# Tuning an antibody Fv against a Streptomyces NTF2 family protein

The target is a nuclear transport factor 2 family protein from Streptomyces.

Target sequence: MGRNTETLQRFLALIESGAIEEALRLMDPEVVIHEAESLPYSGDFHGPEGFIRLAETVFGLATLSLSDVRLLEDGDTVISRSKAKFTARATGRVLETEVVELYTFRDARIIEIDAFYKDTHAVVEILRP

Starting Fv, with each chain numbered sequentially: VH: EVQLQQSGAELVKPGASVKLSCTASGFTSTSIFIHWVKQRPEKGLEWIGRILPILGSTKYDPKFQDKATITADTSSNTAYLQLSSLTSEDTAVYYCAGYVGVEKAYWGQGTTLTVSS VL: DIQMTQSPASLSASVGETVTITCRASGNIKIFLAWYQQKQGKSPQLLVYNAFVLADGVPSRFSGSGSGTQYSLKINSLQPEDFGSYYCQHYKDDPYTFGGGTKLEIK

Computed backbone of the complex, before any changes:
């Protein structure tokens, strides 16, 4: 298991446990998070505080749980494949789908997160009011 | 019970500086953004800026960049707004607002600042 | 910077009427839009976040809609407690600019 994979596992565990300040220290100050263009929360989010704003916006639309997380490391990138369950807050509708995220590392810190959804259209539809 | 308690009214002279405070209580999260908002008499709301206390990071509306300084003291759960080189244009009510996620906003009661010669 | 143009600036209506307040953004703000209510002499209160989600305790007669650059707040069957000022605010990118406000008065 490589250093970047271990860092990502720690990051995900810290987020899950609510240890947000510690999780943010694993991010580069210049980190960028990319979300798919068709999503209601699409865009580029800059810095650790951009990550927080994105997470809070998504949580305001839906609860999200990830499971069956599998990690693959290739150079400076760790690929995360997971099952994702969205439960829309406005309607209670549920979507089970898959997400792939590419975490790029520099100096053992996350510098880029690029999110890909198996079915972006389904996510847009369950988040529609 | 979640509350934001702001410091009391201020009457100050032009050219002075003032430091307003906003003390948070009852919050269970440590990743709370604190915002400052200005409202002049019979005017709308103007966003001054925000701070994320756990990182100490701030952002300002450019028109307040040289007027306002936002700080926080995490040990006392208090955010501060310092206003410098006061003029009559700074006479306003100043609000702080704390957000738990995007879905819950808690506003302080406002602090009236009067700048008068 | 993204500017918010809110209309109308003032609006008179009777109890029981339905009203709509609009905000236009100078750039695409996606879901990142909130609505606030401010009663005379009081602090603002969050009504709607993420463009269409009601904050806790907000009556269902309020609804938010819109996307991209055009957003609306609709109040069905106005009640006496609904009179006051309303503001939109985006939080897409800094600065988080407010609209100019709408004063809703009893006719």

All structures and outcomes here are computed predictions, and none comes from an experiment.

## 1. Heavy V102S and light V53H

This mutant is predicted to be deleterious. Heavy V102, in CDR-H3, rests against the target's helical E56 and T57, whereas serine hardly reaches them. In CDR-L2, histidine grazes target G60 and L61 much as valine does, and also brushes A90. Light I31 loses its backbone hydrogen bond to target P40. Weaker packing at heavy 102 is a plausible cause, though the two swaps are not separated. The starting design remains the parent.

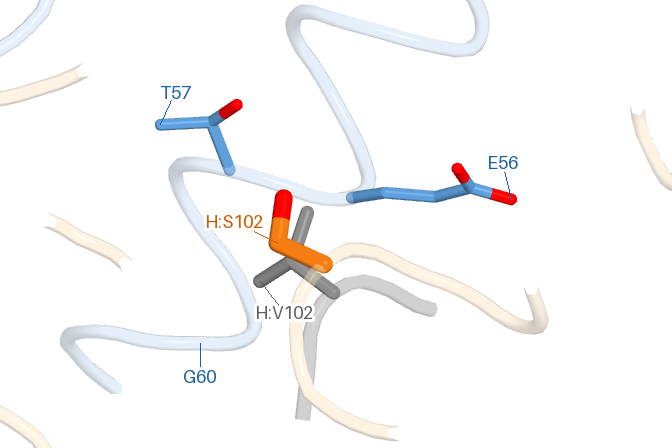
Heavy V102S beside target E56, T57 and G60, with the old side chain in gray, the new one in orange and target residues in blue. Dashes in these pictures mark polar contacts in a single prediction; some don't hold up in repeat predictions, and the text doesn't count them.

## 2. Heavy G101V and light D94Y

The result is a large predicted loss, and the mutant cannot be placed reliably on the target. In the parent, heavy G101 in CDR-H3 just skims target E56, and light D94 in CDR-L3 has no consistent partner. A branched valine may not fit where the loop has a glycine, but with no trustworthy pose that is a guess.

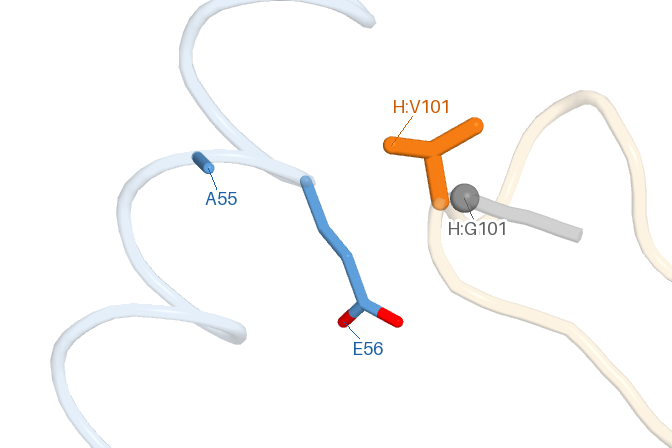
Heavy G101V near target A55 and E56.

## 3. Light V53L

This swap is predicted to be beneficial. Valine only brushes target G60 and L61, while leucine settles against L61 and the loop residue A90. Its extra reach probably lets it bury a nonpolar patch that valine falls short of. This mutant becomes the parent.

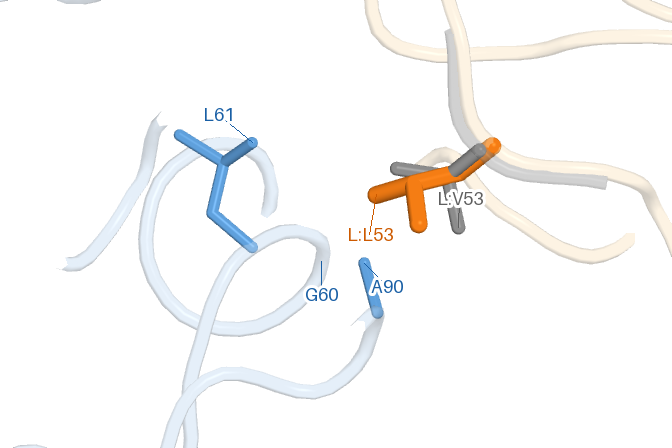
Light V53L with target G60, L61 and A90.

## 4. Heavy F33L and light K30R

Together these are predicted to be neutral. At heavy 33, in CDR-H1, leucine keeps phenylalanine's contacts with target E49 and I52 but gives up R53. Light K30, in CDR-L1, hydrogen bonds to the target's E37 and L39 backbone and to S42, and lies against P40. Arginine keeps the E37 backbone bond and adds a salt bridge there, but only leans on S42 and lets go of L39 and P40.

Elsewhere, heavy T30 gains a hydrogen bond to target E21. Gains and losses may simply cancel, and the parent stays.

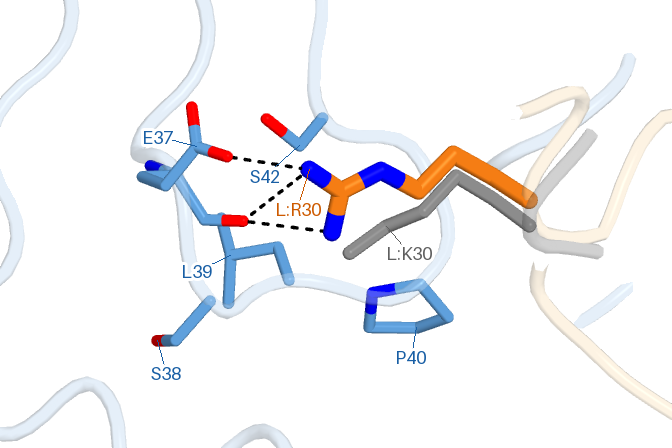
Light K30R along the target loop containing E37, L39, P40 and S42.

## 5. Heavy S57D and light I31V

The pair gives a predicted gain, which the contacts do not explain. Heavy S57, in CDR-H2, hydrogen bonds to target E49, and aspartate instead puts a negative charge against that glutamate, normally a poor trade. Valine at light 31 preserves isoleucine's backbone bond to target P40 and its packing with P40 and L61. Neither swap can be credited alone, and both go into the new parent.

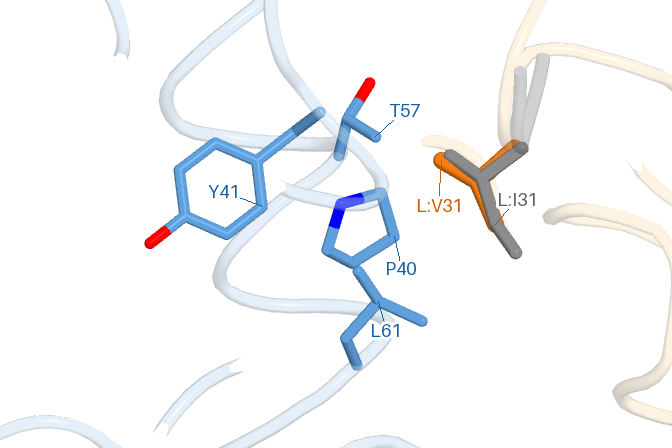
Light I31V among target P40, Y41, T57 and L61.

## 6. Heavy F33W and light K30R

This combination is predicted to be strongly deleterious. In the current parent, heavy F33 lies against target E49 and I52, and light K30 hydrogen bonds to S42 and the E37 backbone. With both side chains enlarged, no dependable binding pose emerges, so there are no new contacts to interpret.

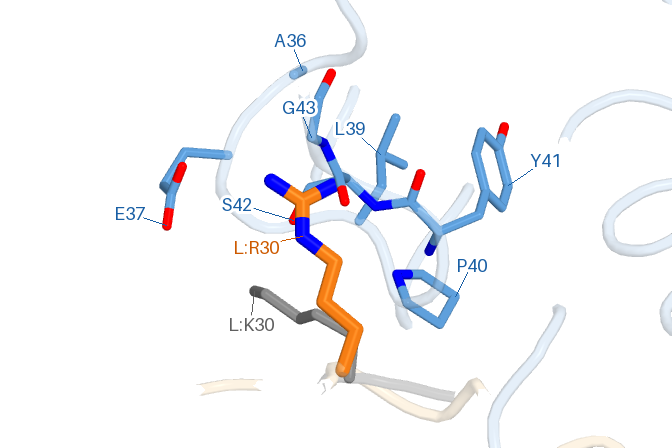
Light K30R near target E37, P40 and S42, with the mutant laid onto the parent's pose.

## 7. Heavy F33W and light K92F

A large loss is predicted for this mutant. Tryptophan keeps target E49 and I52, extends to R53 and hydrogen bonds to E56. In CDR-L3, light K92 hydrogen bonds to the target's S42 backbone. Phenylalanine has no side-chain donor, and bonds to target R53 through its own backbone instead. Losing the link to the S42 loop may matter, since even a gained salt bridge from heavy R50 to target E49 does not rescue the mutant.

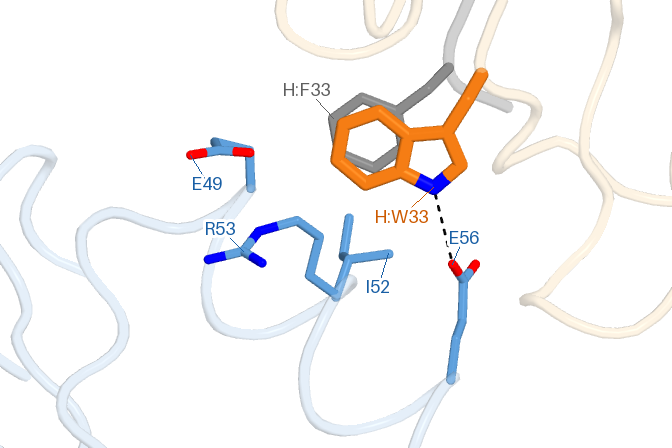
Heavy F33W with target E49, I52, R53 and E56.

## 8. Light K30R

By itself, this swap is predicted to be highly deleterious. The Fv moves on the target: arginine abandons lysine's partners, E37 and S42, for salt bridges with E21 and E49. Light Y91 also loses its backbone bond to target R53.

Lysine's compact amino group may suit that loop better than a broad guanidinium does. The preference seems to depend on context, though, because mutant 4 tolerates arginine alongside heavy F33L on an earlier parent.

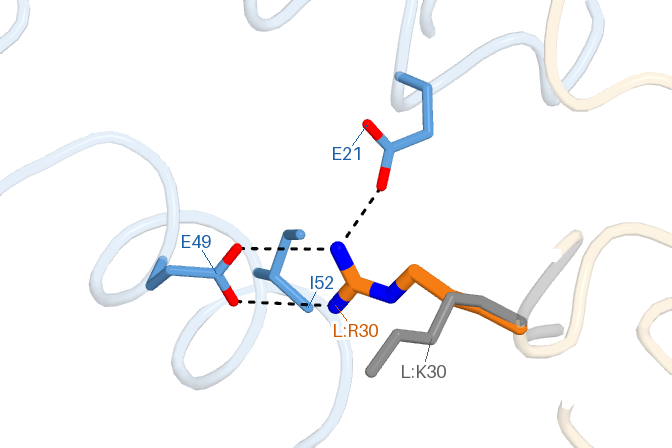
Light K30R near target E21, E49 and I52, with the parent laid onto the mutant's pose.

## 9. Heavy T30Y and light Y91T

The prediction here is neutral, so the parent is kept. Heavy 30, in CDR-H1, only grazes target E21 as either threonine or tyrosine. Light 91, in CDR-L3, bonds to target R53 through its backbone, which threonine supplies just as tyrosine does. Neither side chain appears to carry much of the interface.

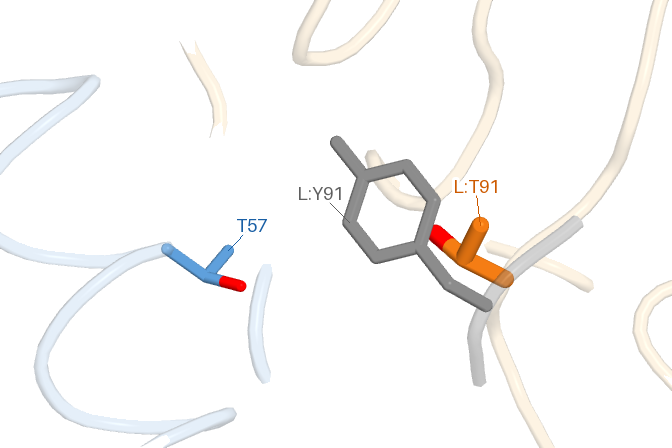
Light Y91T near target T57.

## 10. Light K30R and light K92F

These swaps bring a large predicted loss. Both lysines hold the target's E37–S42 loop in the parent, and without them the Fv sits differently. Light R30 forms a salt bridge with target E56, light F92 packs and makes backbone bonds with I20 and E21, and heavy L55 leaves target P48. K30R alone already shifts the pose, so the share due to K92F is unclear.

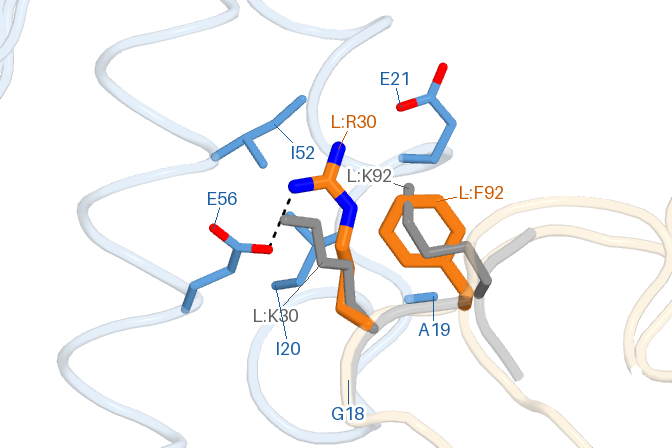
Light K30R and K92F near target I20, E21, I52 and E56, with the parent laid onto the mutant's pose.

## 11. Heavy S31I

This swap is predicted to be neutral and is not kept. The CDR-H1 serine lightly touches target I20, I52 and E56, and isoleucine finds no stable contact at all. Trading marginal contacts for none apparently costs little.

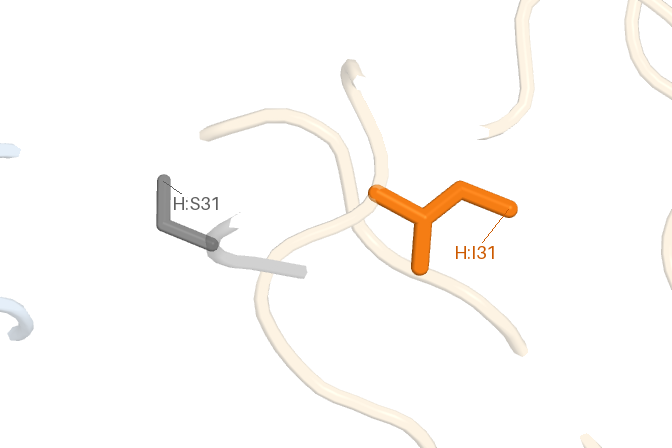
Heavy S31I, with the parent laid onto the mutant's pose and no target residue close enough to draw.

## 12. Light L53R and light Y96H

The mutant is predicted to be severely deleterious. Arginine at light 53 keeps target A90 but leaves L61 for R89, putting one positive group beside another. In CDR-L3, light Y96 hydrogen bonds to target R53, which the shorter histidine scarcely reaches. Light D94 also ends up near the like charge of target E49. Either swap could be responsible, and a salt bridge gained between heavy R50 and target E49 does not compensate.

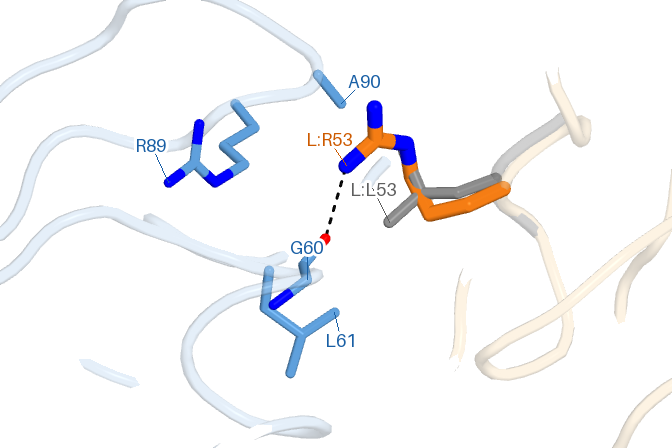
Light L53R with target G60, L61, R89 and A90.

## 13. Heavy F33W

Alone, tryptophan gives a predicted loss. It again adds packing with target R53 and a hydrogen bond to E56, while retaining E49 and I52. However, light Y91 loses its backbone bond to target R53. The larger ring may disturb its neighbors in this parent, although the contacts do not settle the matter.

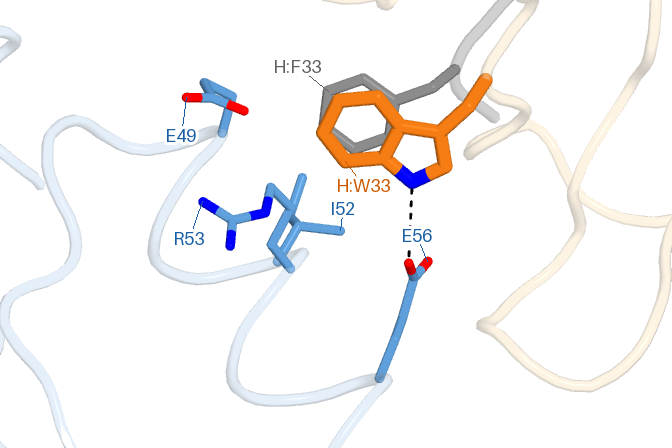
Heavy F33W beside target E49, I52, R53 and E56.

## 14. Light Y49E and light N50V

The predicted loss from this pair is large. Light Y49, a framework residue, covers target G60, and glutamate makes no lasting contact. Light N50, in CDR-L2, hydrogen bonds to the target's T57 backbone; valine packs against T57 and L61 but cannot supply that bond.

The surrounding patch loosens too: light V31 and L53 come off target L61, and heavy V102 comes off T57. That probably outweighs a new salt bridge from heavy E103 to target R89.

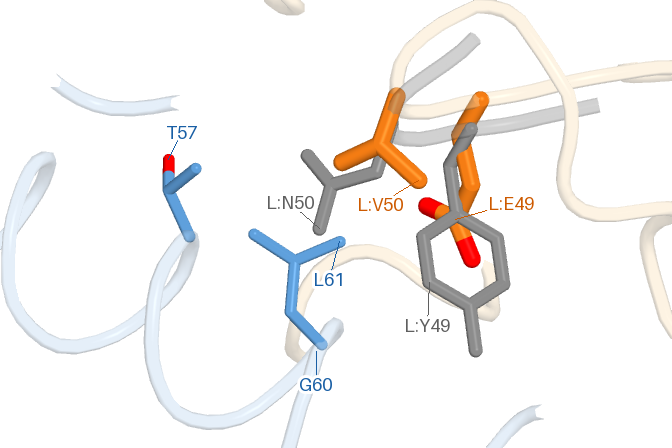
Light Y49E and N50V with target T57, G60 and L61.

## 15. Heavy S31I and heavy F33W

In combination these are predicted to be beneficial, and the mutant becomes the parent. Where serine only skims the surface, heavy I31 now packs against target I20 and I52. Heavy W33 covers target E49, I52 and R53 and hydrogen bonds to E56, this time with light Y91's bond intact.

On the same parent, S31I alone is neutral and F33W alone is deleterious in the predictions, so the gain needs both. Tryptophan may position CDR-H1 so that isoleucine can reach the nonpolar patch.

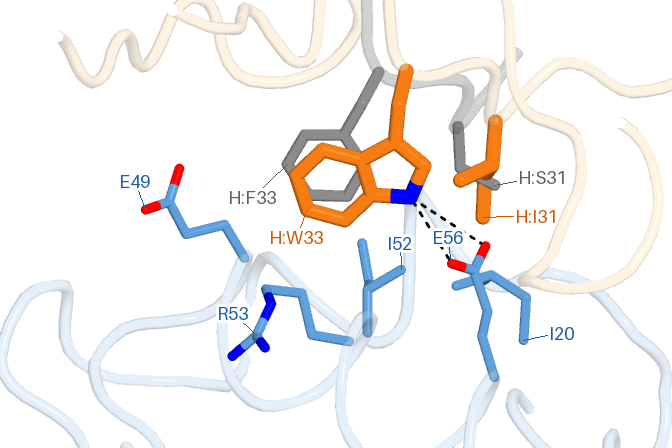
Heavy S31I and F33W with target I20, E49, I52, R53 and E56.

## 16. Heavy L52M and heavy G101P

This mutant is predicted to be deleterious. In CDR-H2, methionine keeps leucine's contact with target E49 and adds I52, while proline at heavy 101 grazes target E56 as glycine does. The larger change is in CDR-H1. Heavy I31 loses target I20 and I52, heavy I32 moves onto I52 and E56, and heavy W33 switches its hydrogen bond from E56 to E49. Disrupting the I31–W33 arrangement is a likely cause, but either swap could trigger it.

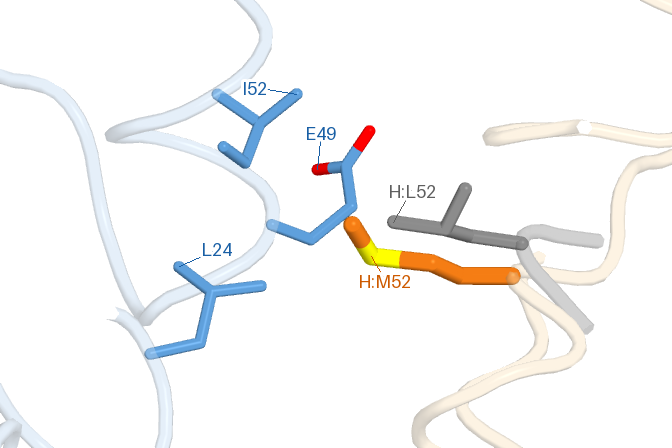
Heavy L52M near target L24, E49 and I52.

## The resulting design

Mutant 15 is the best overall, with a confidently modelled interface and a large predicted gain over the start. It carries heavy S31I, F33W and S57D, plus light I31V and V53L.

Final sequences: VH: EVQLQQSGAELVKPGASVKLSCTASGFTSTIIWIHWVKQRPEKGLEWIGRILPILGDTKYDPKFQDKATITADTSSNTAYLQLSSLTSEDTAVYYCAGYVGVEKAYWGQGTTLTVSS VL: DIQMTQSPASLSASVGETVTITCRASGNIKVFLAWYQQKQGKSPQLLVYNAFLLADGVPSRFSGSGSGTQYSLKINSLQPEDFGSYYCQHYKDDPYTFGGGTKLEIK

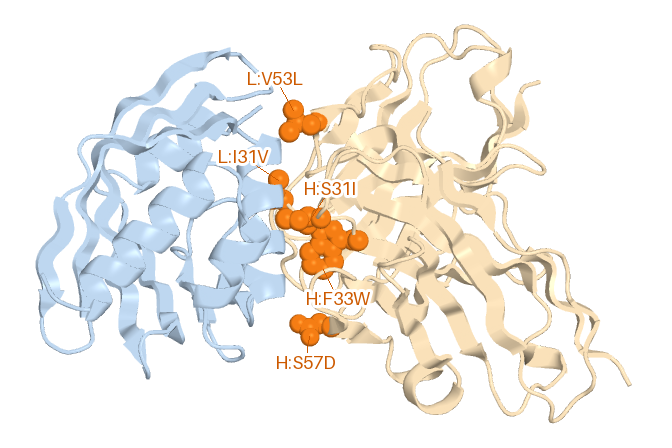
The final complex, with the target in pale blue, the Fv in pale orange and side chains that differ from the start as orange spheres.

## What this target wants

Along the target's E49–T57 helix, the predictions favor nonpolar cover with a few well-placed hydrogen bonds. Heavy I31 and W33 work as a pair around target I52, heavy V102 packs on E56 and T57, and light Y96 bonds to R53. Heavy L52, I54 and L55 extend the cover over target E49, E21, L24 and P48, though their individual worth is not isolated.

Around target G60, L61 and A90, the favored designs use hydrophobic and aromatic side chains: light L53, F52, V31 and Y49, with light N50 bonding to the T57 backbone. At the target's E37–S42 loop, they keep a lysine at light 30 and the backbone bond from light V31 to P40, with light F32 against Y41 and F45.

The predictions argue against light K30R or heavy F33W alone. They also disfavor mutants that replace heavy G101 or light K92, shorten heavy V102 or light Y96, or put charges at light 49 or 53, although each of those changes comes with a second swap. New salt bridges appear in several of the poorest mutants, so the safer predicted route is to fill nonpolar gaps while preserving the existing hydrogen bonds.